Substitutions in a minibinder against a Planctomycete-type cytochrome c domain protein

The target was the Cytochrome C Planctomycete-type domain-containing protein from unclassified Ignavibacteria.

Target sequence: MKKIFPLLLLLFYAGCDDTTTNIDDEIIPDSNVSYSKHIQPVFDAKCVNCHGAGTTEAGLDLTTWAGTTADPSIVSRGEPDNSKLVWTTEYPSRAGFPQMPPTDSPYLPFTTNQLKGLKTWIAEGAINN

Starting binder: GLRLSPNVVKAEDGSLEVIATDERDFRRGIREARRILRKNRRALRRLRRILRRAKRNGNDLFPPFKDEDGEPVYFLRVRV

Predicted structure:
């Protein structure tokens, strides 16, 4: 009588997608915007490759709250409409300012929610929260 | 945008923008904006608040930014 072939159990765990979140799917609240929870993650996803500690394009380090708020012209506390960070991340950017993220980069523009969240955080004082 | 004076433009969203390539013209632009807004007390209060907050944040003026052509730009926006 015919032999039963043993079932070969292959335990291959391909990659862990255990912590990856699409930042564009995260919702930033309309008020009490948190730098650490809502703002820094957007910078980590879209900005720090060029504005990080090892590569500080334009002298701007977006890896920390201190770096982000070091230049009051980049982030003018309480004045989102007069902050260079807002002008360049509007889509399209204000005419005559460079677009950030650059249009030829792999990074998508700030979503409407992300831009509103950034403006709200600045309007609330750009605090380290 | 509609140019209202040598250094002031009205943006499509209705805000006034002071735009200049040097500090002297930027300071002129602020004076031009005050003149344009002379009958709009709310907008004048906003402009004064913007300038006061810039001083409080350690900026006497907004430092220039370089445009796509590498030219310095002084820029200020007032919601009207």
């Amino acid at each position: 009588m015919k032999k039963i072939f043993p079932l070969l159990l292959l335990l291959f765990y391909a990659g862990c997608d255990d912590t990856t979140t699409n930042i564009d799917d995260e919702i930033i609240p309309d008020s009490n915007v948190s730098y650490s929870k809502h703002i820094q993650p957007v910078f980590d996803a879209k900005c720090v490759n060029c504005h990080g500690a090892g590569t500080t394009e334009a002298g701007l380090d977006l890896t920390t709250w201190a770096g982000t708020t070091a230049d009051p012209s980049i982030v003018s506390r309480g004045e989102p409409d007069n902050s260079k960070l807002v002008w360049t991340t509007e889509y399209p950017s204000r005419a005559g300012f460079p677009q950030m993220p650059p249009t030829d980069s792999p990074y998508l523009p700030f979503t409407t929610n992300q831009l509103k969240g950034l403006k709200t955080w600045i309007a609330e004082g750009a605090i380290n929260n | 945008g509609l140019r209202l004076s040598p250094n002031v433009v009205k943006a499509e969203d209705g805000s006034l923008e002071v735009i200049a390539t040097d500090e002297r013209d930027f300071r002129r632009g602020i004076r031009e904006a005050r003149r344009i807004l002379r009958k709009n007390r709310r907008a004048l209060r906003r402009l004064r608040r913007i300038l006061r907050r810039a001083k409080r944040n350690g900026n006497d003026l907004f430092p220039p930014f370089k445009d796509e052509d590498g030219e310095p730009v002084y820029f200020l926006r007032v919601r009207v």

All structures and outcomes here were predicted rather than measured, and real binding may differ.

In trial 1, R77A made the starting binder's predicted hold on the target far looser. Binder R77 had lain against target D81, formed a salt bridge with E90 and made a backbone hydrogen bond to N82. The variant could not be placed reliably, probably because alanine lacks the reach and charge for this acidic patch.

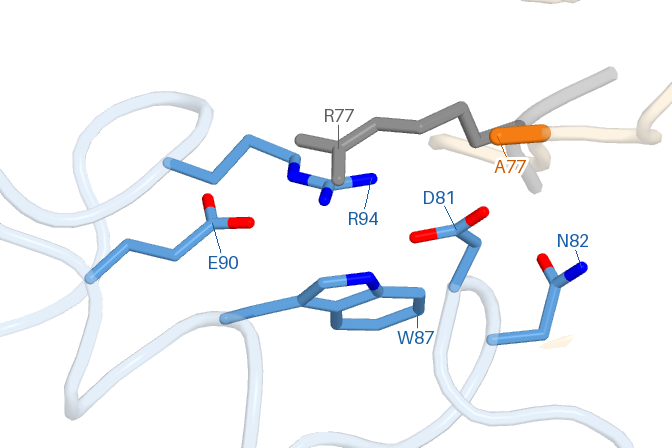
R77A, with the old side chain gray, the new one orange, and target D81, N82, E90 and R94 blue. Throughout, dashed lines are the polar contacts of just the one model drawn; a bond that most other predictions lack is treated as absent in the text.

Introduced into the starting design, P63G produced a large predicted gain in binding and gave a new incumbent. Binder P63 had touched target S73. Glycine made no lasting contact, but binder L61 now reached target P72 and S73, while binder F65 traded target T88 and P98 for S73. A more flexible loop may have let these neighbors settle better.

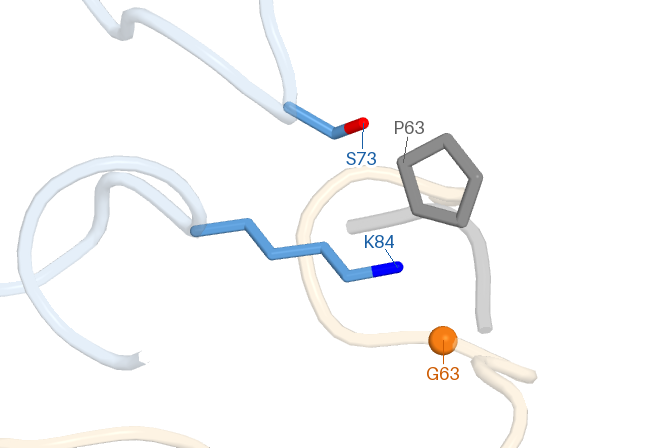
P63G beside target S73 and K84.

E17R+R53K was predicted to underperform the incumbent by a wide margin. Binder E17 had formed a salt bridge with target R94, and binder R53 had rested on target E79. No dependable binding mode remained. Repulsion between the new arginine and target R94 is plausible, though neither substitution was tested alone.

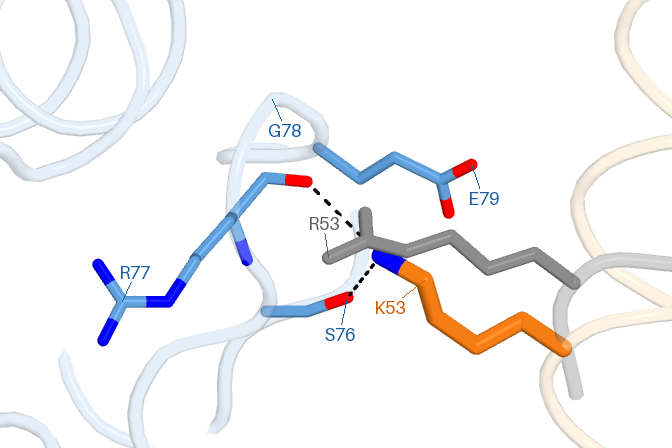
R53K near target G78 and E79.

Once D67Y was in the sequence, predicted affinity was lower. The tyrosine leaned on target P98, whereas the aspartate had touched G96. Binder E68 lost both its backbone hydrogen bond to target G96 and its contact with P98, suggesting that the ring displaced its neighbor.

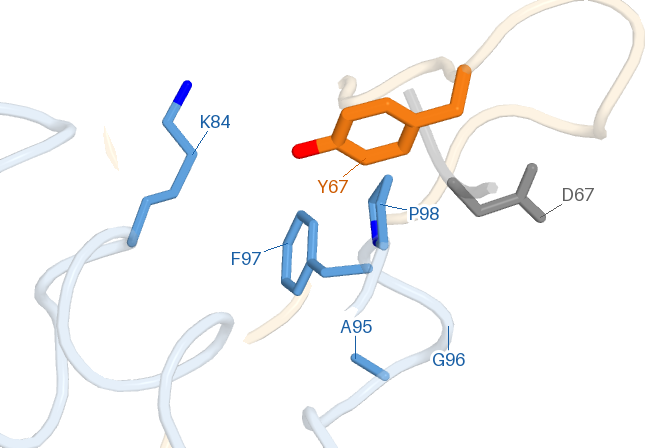
D67Y beside target G96, F97 and P98.

Judged against the incumbent, the R49K+F62S variant had a looser modelled hold. Binder position 49 only grazed target E79 with either side chain. Serine gave up the contact between binder F62 and target N82, and binder D67 left target G96. Removing the ring seems the likelier cause, but it was not isolated.

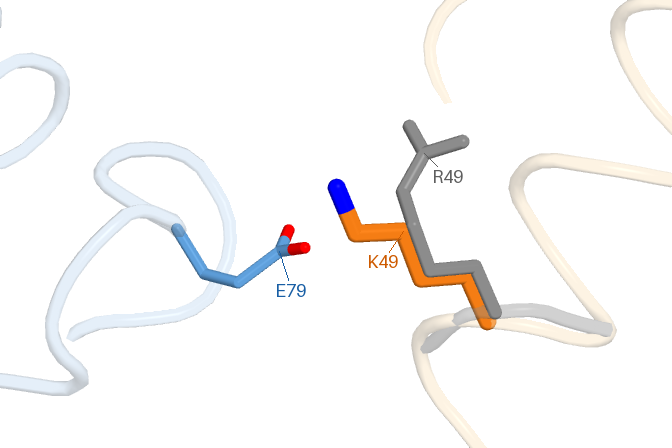
R49K near target E79.

Introducing E68I+F75Y produced essentially no net change in predicted binding, and the incumbent stayed. Binder I68 kept the hydrogen bond to target G96, which uses only backbone atoms, and binder Y75 covered target W87, R94, A95 and F97 as phenylalanine had. Binder R77 added a hydrogen bond to the target D81 backbone, with no evident overall benefit.

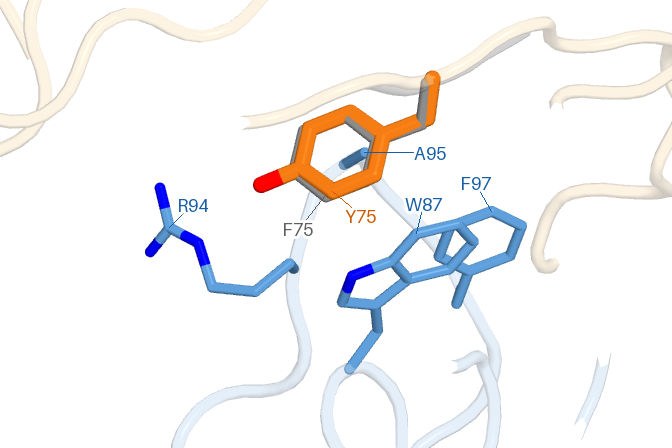
F75Y among target W87, R94, A95 and F97.

K66P+D67N outperformed the incumbent in the prediction and was carried forward. Binder position 66 still only brushed target F97 and P98, while position 67 went from resting on target G96 to skimming A95 through P98. Binder R77 gained the hydrogen bond to the target D81 backbone. Proline may have stiffened the strand, but these light contacts do not explain the gain.

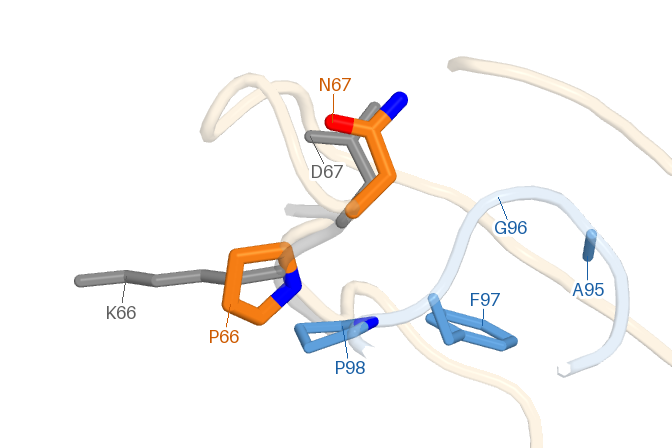
K66P+D67N alongside target A95, G96, F97 and P98.

With N67K+F75Y in place, expected affinity was lower. Lysine lay closer against target G96 and F97, the tyrosine kept the same partners, and new salt bridges appeared elsewhere. However, binder F62 left target N82, binder F65 left target K84, and binder R77 lost its bond to the target D81 backbone. The added charge pairs apparently did not make up for this.

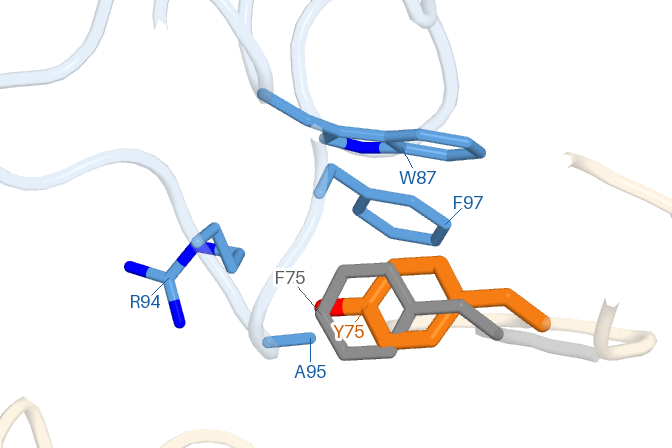
F75Y with target W87, R94, A95 and F97.

Compared with the incumbent, the F62M variant had a looser predicted hold. Methionine still touched target N82, but neighboring binder L61 came away from target P72 and S73. The rigid phenylalanine ring may have supported the loop in a way a flexible side chain could not.

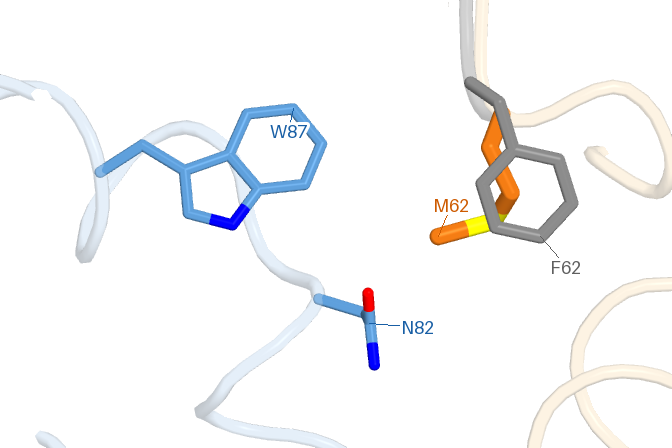
F62M near target N82 and W87.

Introduced into the incumbent, F62V+R77M produced a large loss in computed binding. Binder F62 had touched target N82, and binder R77 had engaged target D81, N82 and E90, but the variant gave no credible complex. Methionine is long yet uncharged, so this fit a need for arginine's polar tip, although valine may have contributed.

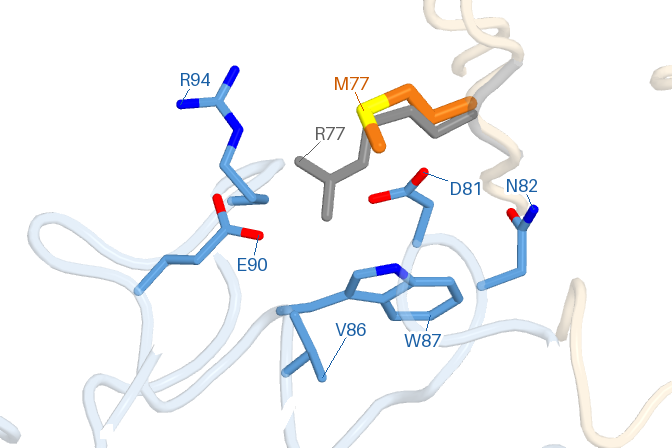
R77M, laid onto the earlier design's pose, near target D81, N82 and E90.

F65D+N67L was predicted to fall far short of the incumbent. Binder F65 had nestled among target S73, K84, W87 and F97, whereas aspartate scarcely reached K84. Binder L67 only grazed target A58, and binder E68 lost its bond to target G96. Putting a charge against an aromatic surface was probably costly, though leucine's share is unknown.

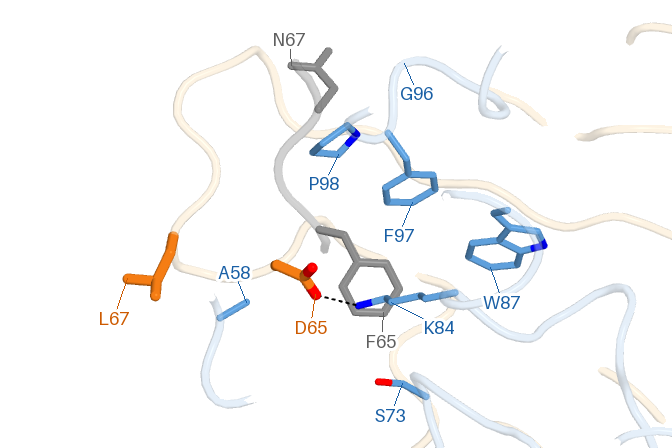
F65D+N67L with target A58, K84, W87 and F97.

Once E68I alone was in the sequence, modelled affinity was lower. Isoleucine preserved the backbone bond to target G96 and the contact with P98, so local contacts do not explain the drop. Farther away, binder R77 lost its hydrogen bond to the target D81 backbone. The earlier neutral result with E68I had included F75Y and preceded K66P+D67N, so context may matter.

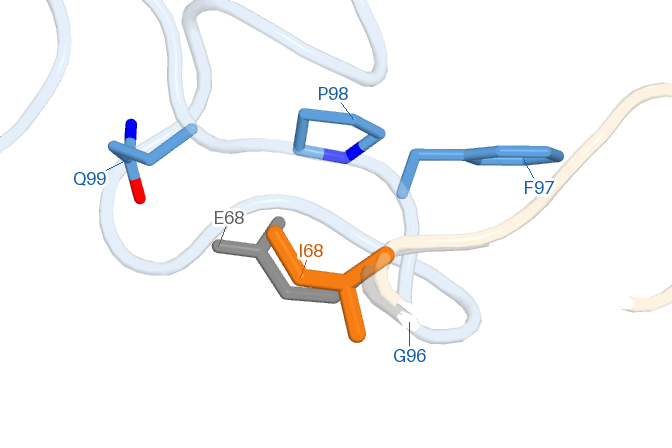
E68I beside target G96, F97 and P98.

Judged against the incumbent, D60N+G63Q gave a firmer predicted hold, and both were kept. Binder D60 had hardly reached target S73, but asparagine rested on it and hydrogen bonded to the target P72 backbone. An amide can donate such a bond, which a carboxylate cannot. Binder Q63 made no stable contact, but may have helped reshape the loop. Binder L61 moved from target P72 and S73 to W87, and binder F62 left target N82. Binder F65 also reached target T88, and binder R53 bonded to the target G78 backbone.

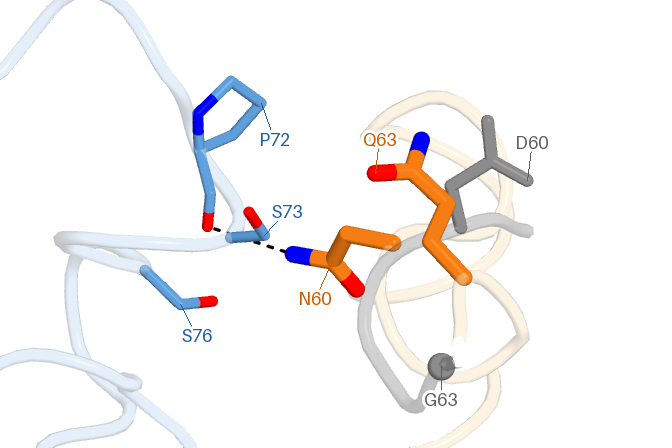
D60N+G63Q near target P72, S73 and S76.

Adding A11K+N60D produced a loss in predicted binding. The aspartate still touched target S73 but lost the bond to P72, and binder R53 lost its bond to target G78. Binder K11 also put a positive charge near target R94. Either the missing bonds or the repulsion could account for the result.

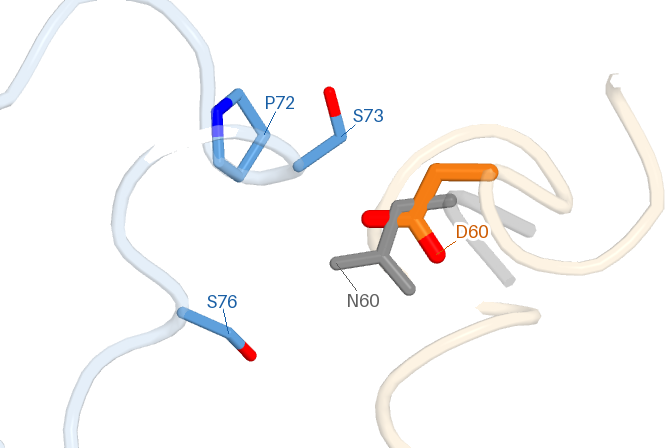
N60D beside target P72 and S73.

L61P+N67D underperformed the incumbent in the prediction. Binder position 67 stayed against target G96, but proline gave up the leucine's contact with target W87. Binder N59 took over from N60 at target P72 and S73, without the hydrogen bond to P72. Proline may have bent the loop unfavorably, though its effect was not separated from the aspartate's.

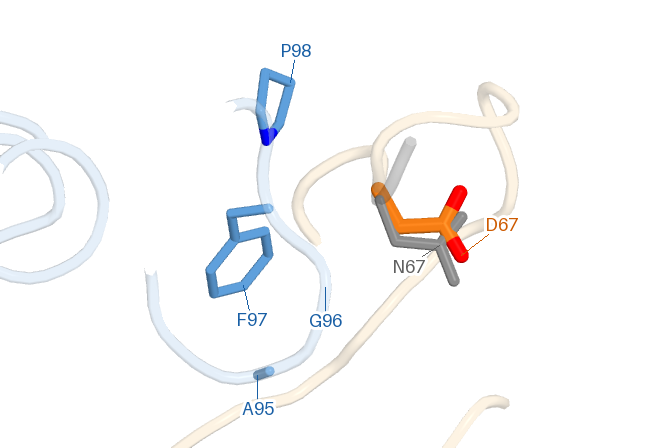
N67D alongside target A95, G96, F97 and P98.

With E17A+R53H in the sequence, expected affinity was far lower. Binder E17 had paired with target R94, while binder R53 had paired with target E79 and bonded to the G78 backbone. The variant had no reliable placement. Alanine is neutral and histidine mostly so, which probably removed both salt bridges at once.

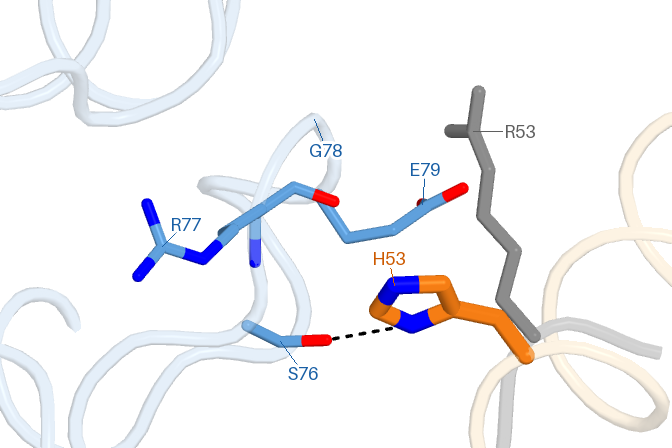
R53H near target G78 and E79.

Against the incumbent, the L76H+R77K variant's predicted hold was far looser. Binder L76 had only skimmed target N82, while binder R77 had bridged target D81 and E90. No trustworthy complex emerged. Lysine keeps the charge but lacks arginine's broad hydrogen bonding group, so charge alone may not suffice, although histidine could also have disturbed the strand.

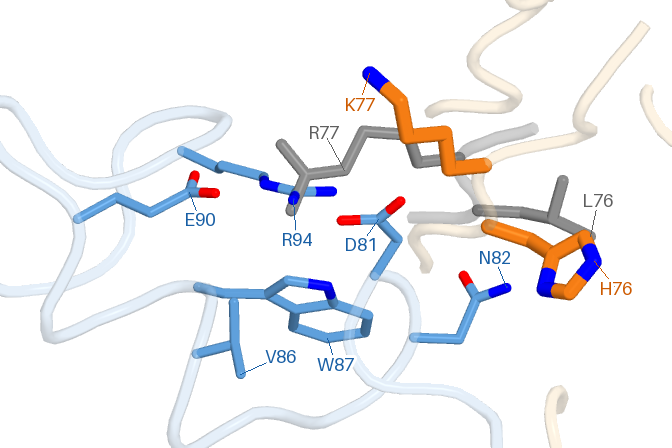
L76H+R77K with target D81, N82 and E90.

The best design overall came from trial 13. It carried D60N+P63Q+K66P+D67N relative to the start and was predicted to bind far better, with a confidently modelled interface.

Final binder: GLRLSPNVVKAEDGSLEVIATDERDFRRGIREARRILRKNRRALRRLRRILRRAKRNGNNLFQPFPNEDGEPVYFLRVRV

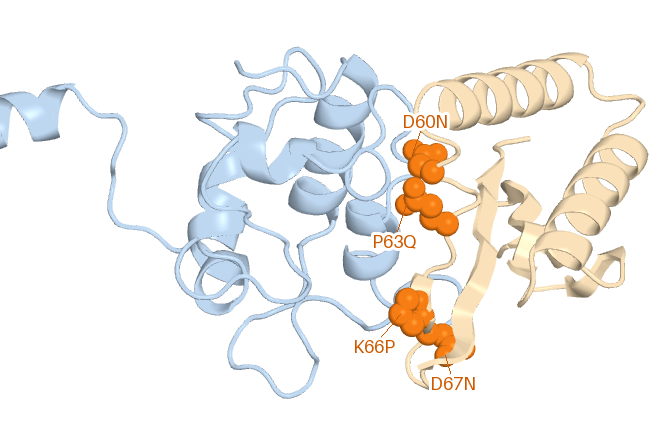
The final complex, with the target pale blue, the binder pale orange and side chains that differ from the start as orange spheres.

The predictions favor a binder that covers the target's W87 and F97 with nonpolar side chains and matches the charges around them. On the binder, that means aromatic rings at 65 and 75, supported by L61 and V73. It also means arginine at 77 for target D81 and E90, arginine at 53 for target G78 and E79, and glutamate at 17 for target R94. The evidence is most direct for binder R77, since E17 and R53 were only changed together.

At the binder's edges, the predictions favor a hydrogen bond donor at 60 for the target P72 backbone, glycine or glutamine over proline at 63, P66 together with N67, and keeping F62 and E68. They argue against tyrosine at binder position 67 and, on the weaker evidence of paired substitutions, against an acid at 65, proline at 61, and added positive charge at 11 or 17 facing target R94.